Reshaping a nanobody against RecX

The target is the regulatory protein RecX from Bacteroidota, or possibly one domain of it. The site addressed here is mostly helical and mixes nonpolar, aromatic and charged side chains.

Target sequence: MAAASPGKGLPDDPDKIKARIMRYCAYRERAHSEVRQKLYEYGLRSEAVEELMAWLITENFLNEERYAITYAGSKFRQKQWGRIKIQQQLQQKGVSDYCINKALQEIDEDEYLATINRLIEKKMAIKADNIYEKRHKIARFLIGKGFEPEKVWQQIRTVLP

Starting nanobody: QVQLVESGGGLVQAGGSLRLSCAASGSGSFIYAMGWYRQAPGKQRELVAVIYVGDEPYYADSVEGRSTISSDNAKNTVYLQLSSLKPEDTAVYYCNALGFGLSDFDRELSYWGQGTQVTVSS

Folding the sequences together gives this model.
């Protein structure tokens, strides 16, 4: 990779580079793309990057499935994102469909539906001229957070018959 | 970008029927609703019918009982069957799709077709 140039303040000691990237991975779960980019920033060339990536994976410092599960759980609990938005964000990070599907499956369905209901209740005061307009404004808000339209409408019909 | 292509309009006698079609094509959006609006000369555009993914169809009062909206998800196509047509149904009928951008999921997008003329003679 042309991004790895000699003399750009590169660490001279391969053991220091390895220790540095290990700390980077230990701080929090990292996507493969994040670690690969960080190694290029350290000045490594593509061959060395791929070798160290393989080692990090083998030694379990880096794990795409673990990253995806942690990411999905965090975004659902902290940002109240639905599965569609979580999936789209993980795809943008280069996570495989297999790992994405595993991560989305780890979100508890009862808690997922409960979150949809809480968000509907939170939006009950939304300004609308009639019940039809209110339902659709609420639905658009939840769909925009990435919740599946079918689940959103099922819950709206329960809360706002 | 999503493109909507309408077909099926034309001239029909009062009491007759028409089937309008709207085919959606393109990429970059998550589409969650499609529907039909109409605009008669000198009037504002009004909703006719809409179908949301996962919900029952909704119909404006003016066409309730005389229209059916349906979808063929495999073809990304929405149909509006109009029956018992009246001269008051004369209008340009527009297909509409609502969605969110796939790369910017917070951005709501609305797409419109060019419209198809329906003329009901008395």
């Amino acid at each position: 990779m042309a991004a790895a140039s000699p003399g750009k303040g590169l660490p001279d000691d391969p053991d220091k580079i390895k220790a540095r990237i290990m700390r980077y991975c230990a701080y929090r779960e990292r996507a493969h793309s994040e670690v690969r980019q960080k190694l290029y920033e350290y000045g490594l060339r593509s061959e060395a990057v791929e070798e160290l990536m393989a080692w990090l994976i083998t030694e379990n410092f880096l794990n795409e499935e673990r990253y995806a599960i942690t990411y999905a759980g965090s975004k659902f609990r902290q940002k109240q994102w639905g599965r569609i938005k979580i999936q789209q964000q993980l795809q943008q990070k280069g996570v495989s469909d297999y790992c994405i599907n595993k991560a989305l499956q780890e979100i508890d369905e009862d808690e997922y539906l409960a979150t949809i209901n809480r968000l509907i209740e939170k939006k009950m005061a939304i300004k609308a001229d009639n019940i039809y307009e209110k339902r659709h404004k609420i639905a658009r808000f939840l769909i925009g957070k990435g919740f599946e339209p079918e689940k959103v409408w099922q819950q709206i019909r329960t809360v706002l018959p | 970008q999503v493109q909507l292509v309408e077909s099926g309009g034309g001239l029909v006698q009062a009491g007759g029927s028409l089937r309008l079609s709207c085919a959606a094509s393109g990429s970059g959006s998550f589409i969650y609703a499609m529907g039909w609006y109409r605009q008669a000369p000198g009037k504002q555009r009004e909703l006719v019918a809409v179908i949301y993914v996962g919900d029952e169809p909704y119909y404006a009062d003016s066409v309730e009982g005389r229209s059916t909206i349906s979808s063929d998800n495999a073809k990304n196509t929405v149909y509006l069957q109009l029956s018992s047509l009246k001269p008051e149904d004369t209008a340009v009928y527009y297909c509409n799709a609502l969605g969110f951008g796939l790369s910017d999921f917070d951005r709501e997008l609305s797409y419109w077709g060019q419209g198809t003329q329906v003329t009901v003679s008395s």

Numbering runs sequentially along each chain, not by an antibody scheme. The starting nanobody's CDR1 lies against RecX I84, I143 and P149. CDR2 meets target Y132, H136, P149, W153 and R157, while CDR3 reaches target I84, K85, Q92, R140, I143, G144 and G146.

All structures and effects here come from computation, not experiment. Every replacement is in the nanobody, and each mutant is compared with the parent sequence, the best design so far.

How do Y52K and L102I together change affinity for the target?

Result: They probably lower it. In the parent, Y52 of CDR2 rests on RecX H136 and W153, and L102 of CDR3 grazes target Q88 and Q92. The mutant has no reliable pose. Lysine may suit that aromatic patch poorly, but the two effects cannot be separated.

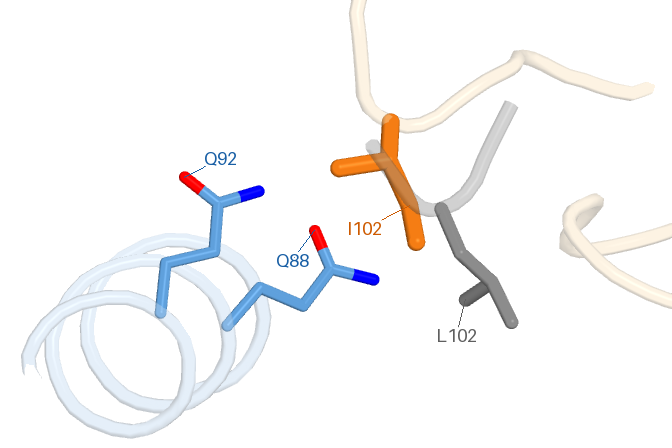
L102I beside RecX Q88 and Q92, with the old side chain gray, the new one orange and target residues blue. In every panel, a dashed line is a polar contact in that particular model; the text goes by what most predictions agree on, which may be fewer bonds.

Is F30L tolerated without loss of affinity?

Result: Yes, predicted affinity is about unchanged. This CDR1 side chain keeps its contact with RecX I84 but loses target P149, so a smaller hydrophobic group seems sufficient. The parent stays.

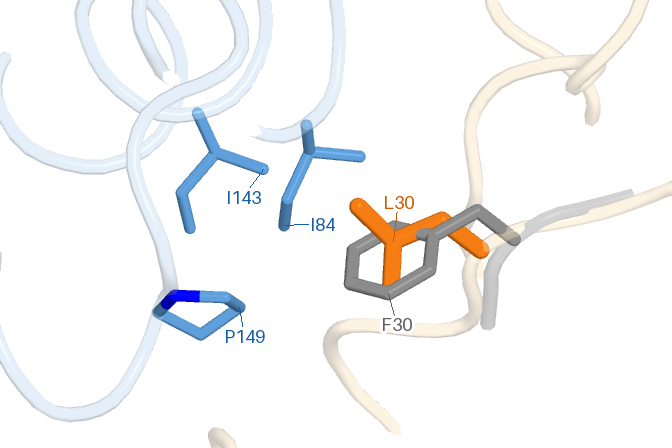
F30L with RecX I84, I143 and P149.

Does the Y58H mutant bind more tightly than the parent?

Result: Yes, it is predicted to. Both rings pack against RecX Y132 from CDR2, so the contacts do not explain the gain. Y58H is carried forward.

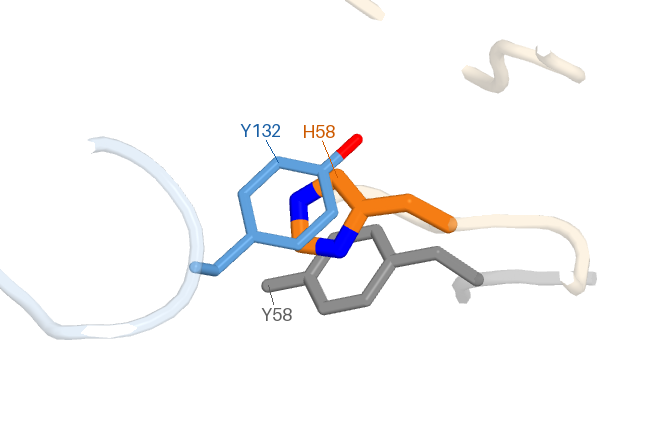
Y58H beside RecX Y132.

Do Y52D, G54K and E108S hurt binding?

Result: Yes, predicted binding suffers badly, and the mutant cannot be placed with confidence. The parent's Y52 lies on RecX H136 and W153, its G54 backbone hydrogen-bonds to target R157, and its E108 in CDR3 forms a salt bridge with target R140. Losing the ring or the acid could matter, as could putting lysine near an arginine.

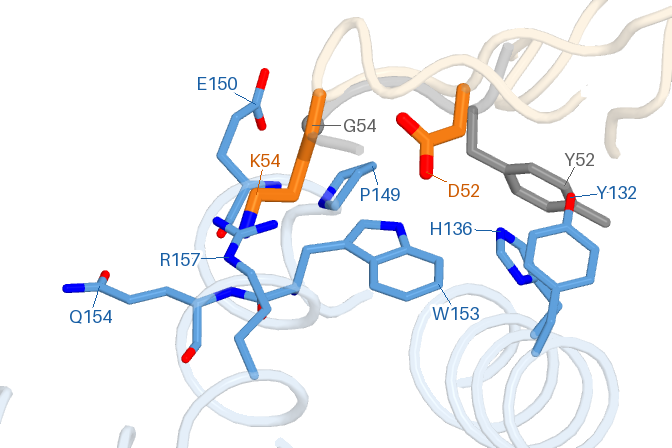
G54K and Y52D laid onto the parent's pose, near RecX H136, W153 and R157.

What do H58D, L102Q and S103R do to affinity?

Result: They probably lower it sharply, and no dependable pose emerges. In this parent, H58 packs on RecX Y132, L102 touches target Q88 and hydrogen-bonds to target Q92 through its backbone, and S103 makes only glancing contact. Giving up a ring and a hydrophobic side chain may cost packing at both ends of the site.

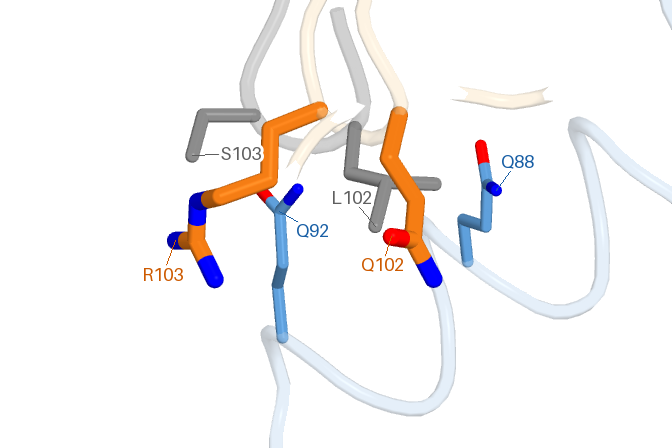
L102Q and S103R with RecX Q88 and Q92.

Are F30L and V50E tolerated together?

Result: Yes, and predicted affinity even improves. L30 again keeps RecX I84 and lets go of target P149. In CDR2, V50 only brushes target Y132, whereas E50 hydrogen-bonds to it. Since F30L alone was neutral in an earlier parent, that bond is a plausible source of the gain, which comes although nanobody D106 loses its salt bridge to target K85. Both replacements are kept.

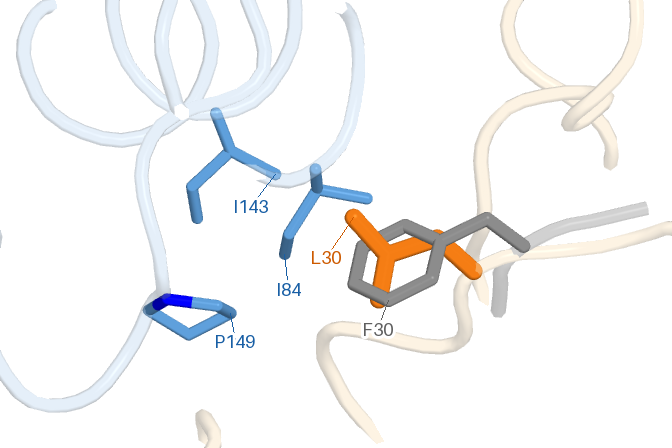
F30L among RecX I84, I143 and P149.

Does the mutant with E50F, V53N and S103T bind more tightly than the parent?

Result: No, it is expected to bind far less tightly, and its pose is uncertain. Phenylalanine cannot make E50's hydrogen bond to RecX Y132, and asparagine is more polar than the V53 that rests on target P149. Threonine might also disturb the backbone bond from S103 to target Q92. Any of these could contribute.

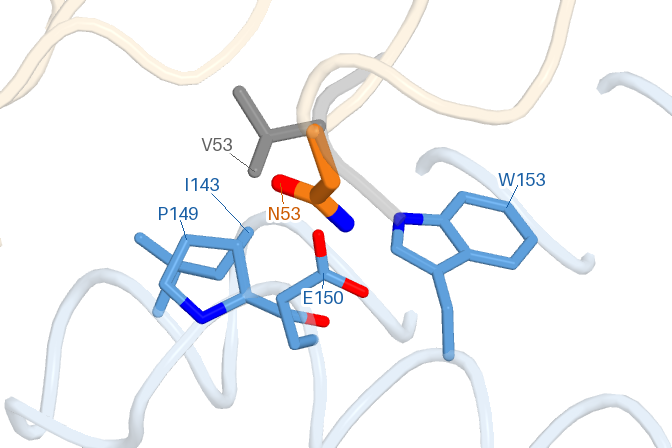
V53N overlaid on the parent's pose, near RecX P149, E150 and W153.

Do V53T and F105W hurt binding?

Result: Yes, modelled binding weakens. T53 touches RecX P149 just as valine does. In CDR3, F105 nestles against target I84, K85, Q88, G144 and G146, and tryptophan keeps all but Q88. Nanobody S103 also loses its backbone bond to target Q92, perhaps because the larger ring shifts the loop.

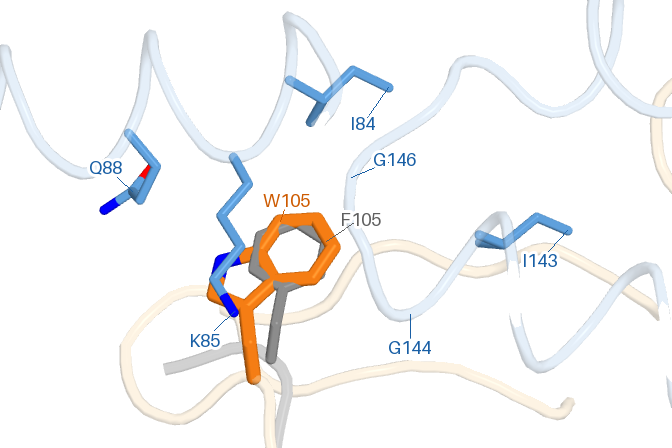
F105W with RecX I84, K85, Q88, G144 and G146.

How do Y52E and D55S change affinity?

Result: They probably reduce it greatly. E52 still packs on RecX H136 and W153 and adds hydrogen bonds to both, while S55 touches W153 as D55 does. The contacts alone do not explain the drop. One possibility is that the new bonds fail to repay the cost of stripping water from a charged group.

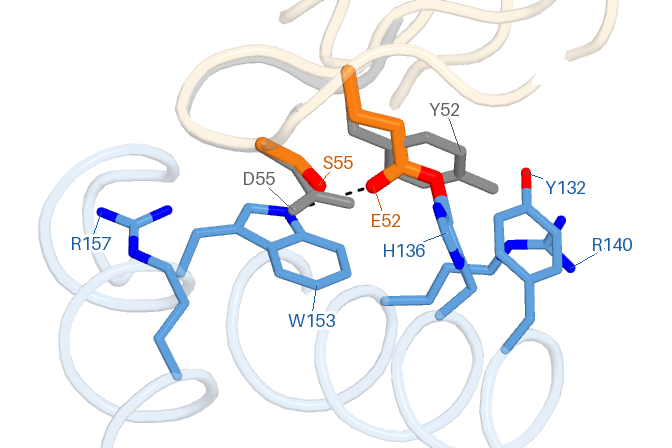
Y52E and D55S near RecX H136, W153 and R157.

Is F105W tolerated on its own?

Result: No, predicted affinity falls. Tryptophan gains a hydrogen bond to the backbone of RecX G144, but the contact with target Q88 disappears, as does the bond between nanobody S103 and target Q92. This replacement could therefore account for the earlier loss alongside V53T.

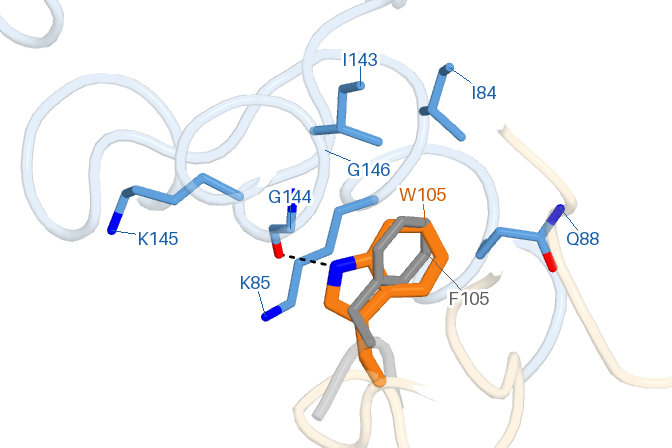
F105W beside RecX I84, K85, Q88 and G144.

Does the mutant with L30S and F105E bind more tightly than the parent?

Result: No, computed binding is far weaker, with no trustworthy pose. L30 and F105 both pack on RecX I84 in the parent. A small polar group and an acid are probably poor cover for this nonpolar side chain, even with target K85 nearby.

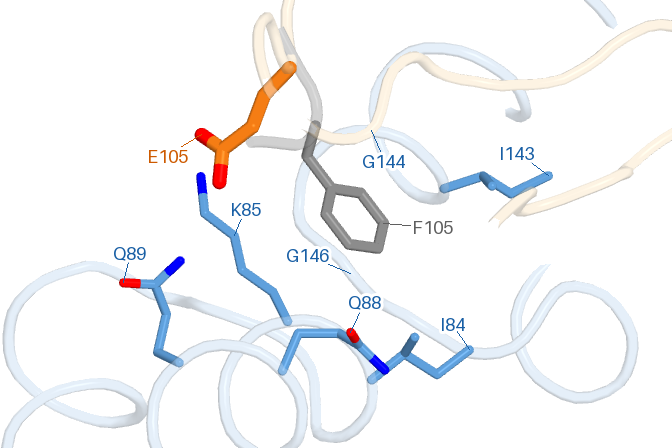
F105E laid onto the parent's pose, near RecX I84, K85 and Q88.

Do L102F and F105W hurt binding?

Result: No, they are predicted to help. F102 packs on RecX Q88 as leucine does, while W105 again gives up Q88 and the S103 bond to target Q92 is lost. Elsewhere, nanobody L30 gains contact with target I143, and nanobody D55 hydrogen-bonds to target H136. Because F105W alone was unfavorable in this same parent, L102F makes the difference, perhaps by laying a broader face on Q88. Both enter the parent sequence.

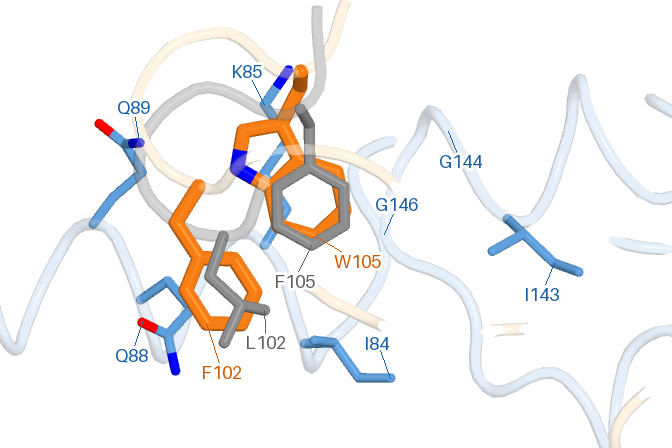
F105W and L102F with RecX I84, K85, Q88 and G144.

How do D55Q and F102Q affect affinity?

Result: They probably lower it a great deal, and the mutant finds no convincing pose. The parent's D55 bonds to RecX H136 and touches target W153, while F102 covers target Q88. Either change could be responsible, though glutamine at 102 has now appeared in another heavily penalized mutant.

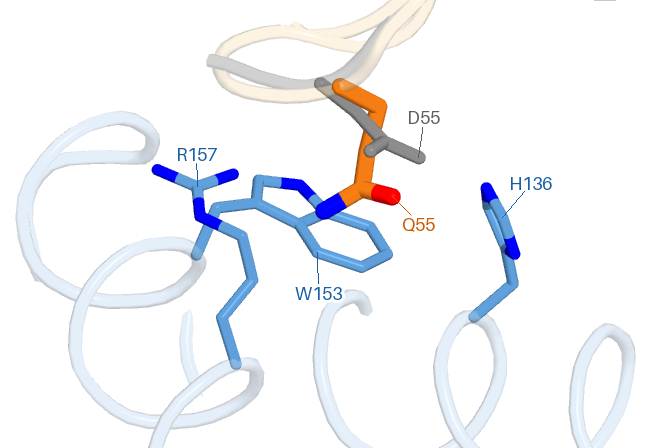
D55Q overlaid on the parent's pose, near RecX H136, W153 and R157.

Is D55G tolerated without loss of affinity?

Result: No, the predicted loss is large and the pose unreliable. Glycine has no side chain to bond with RecX H136 or lie on target W153, and it may loosen CDR2. With its present neighbors, D55 appears important.

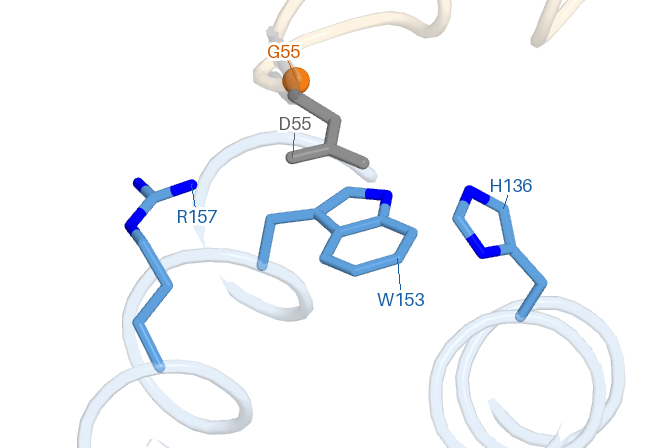
D55G laid onto the parent's pose, with RecX H136, W153 and R157.

Does the mutant with Y52P, D55G and E56P bind more tightly than the parent?

Result: Yes, tighter binding is predicted. P52 keeps tyrosine's contact with RecX W153 but not with target H136, and G55 loses the H136 bond and only skims W153. P56 now packs on W153, where E56 had no steady contact. Nanobody F100 and E108 also gain packing on target R140.

Since D55G alone was so costly, the proline replacements change its context, perhaps by stiffening the loop and supplying nonpolar rings against the tryptophan. All three are carried forward.

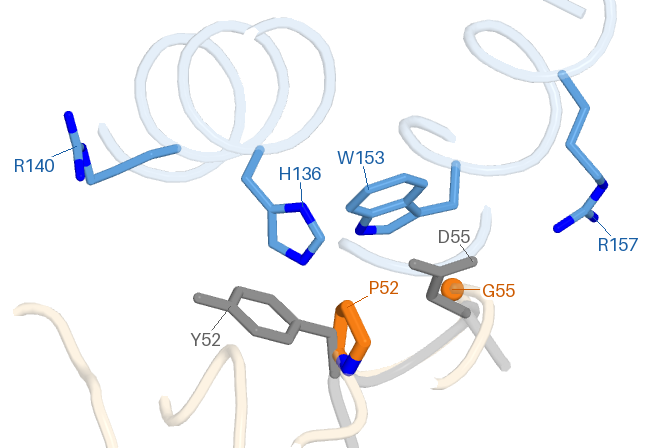
Y52P and D55G with RecX H136, R140, W153 and R157.

Does V53T hurt binding?

Result: No, modelled binding is essentially unchanged. Threonine resembles valine in size and branching and keeps the contact with RecX P149. The parent is retained.

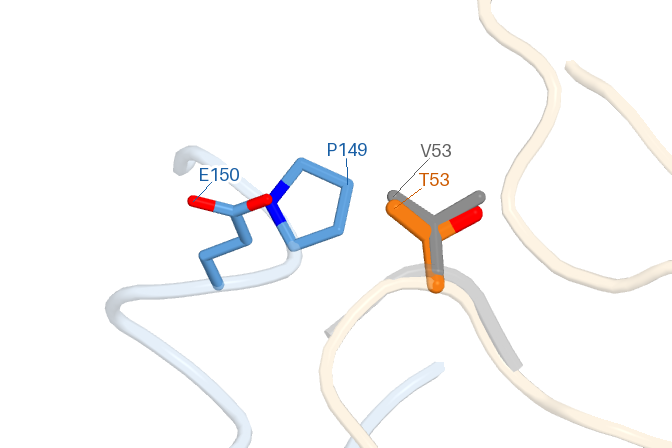
V53T beside RecX P149 and E150.

How do F102P and S103T change affinity?

Result: They probably cut it severely. F102 packs on RecX Q88 and hydrogen-bonds to target Q92 through its backbone, whereas P102 holds no steady contact. T103, like serine, only grazes Q92. Nanobody W105 picks up Q88, apparently without making up the loss. Proline lacks both a broad face and a backbone NH, which makes it the likelier cause.

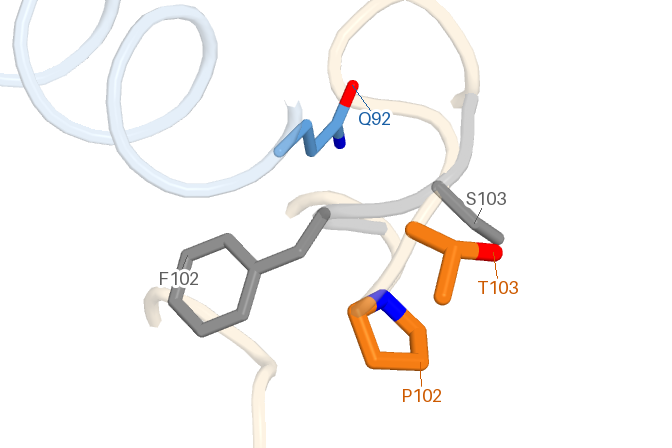
F102P and S103T near RecX Q92, with the old binder laid onto the new pose.

Are V53T, G101D and W105F tolerated together?

Result: Yes, and computed affinity rises. T53 stays on RecX P149, and neither residue at 101 in CDR3 has a steady target contact. F105 reaches target Q88 while keeping tryptophan's contacts with I84, K85, G144 and G146. V53T alone was neutral, so the restored phenylalanine is a reasonable explanation, though an indirect effect of D101 cannot be excluded. All three are kept.

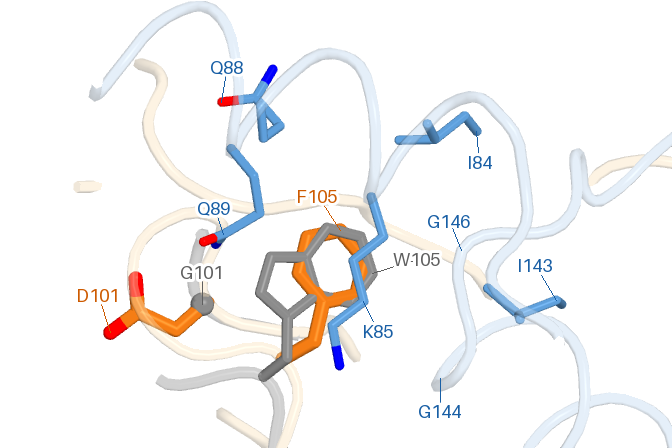
W105F and G101D with RecX I84, K85, Q88, G144 and G146.

This last mutant is the best design overall, with a confidently modelled interface and far better predicted binding than the start. It carries F30L, V50E, Y52P, V53T, D55G, E56P, Y58H, G101D and L102F.

Final nanobody: QVQLVESGGGLVQAGGSLRLSCAASGSGSLIYAMGWYRQAPGKQRELVAEIPTGGPPHYADSVEGRSTISSDNAKNTVYLQLSSLKPEDTAVYYCNALGFDFSDFDRELSYWGQGTQVTVSS

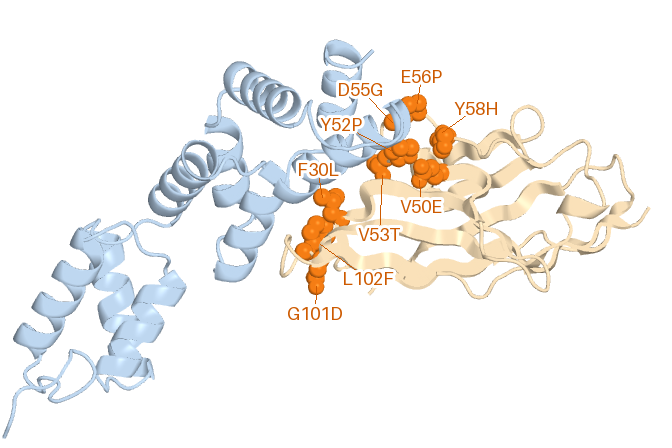
The final complex, with RecX pale blue, the nanobody pale orange and side chains that differ from the start as orange spheres.

For this target, the predictions favor hydrophobic cover around RecX I84, I143, G144 and P149, supplied by nanobody L30, Y32, F100 and F105. Phenylalanine is preferred at 102, against target Q88, and appears to suit 105 better than tryptophan. Position 30 accepts leucine or phenylalanine, and 53 accepts valine or threonine.

In CDR2, they favor uncharged rings against RecX H136 and W153, either Y52 supported by D55 or, better, P52 and P56 with G55. Histidine at 58 suits target Y132. Glutamate at 50 may help, although its bond to Y132 is not among the final contacts. The polar links that remain are the G54 backbone to target R157, the F102 backbone to target Q92, and the E108 salt bridge to target R140.

The predictions discourage D55G without the prolines, and F105W without F102. Charged residues at 52, glutamine or proline at 102, and serine at 30 with glutamate at 105 also look best avoided, though each appears only in combination with other replacements.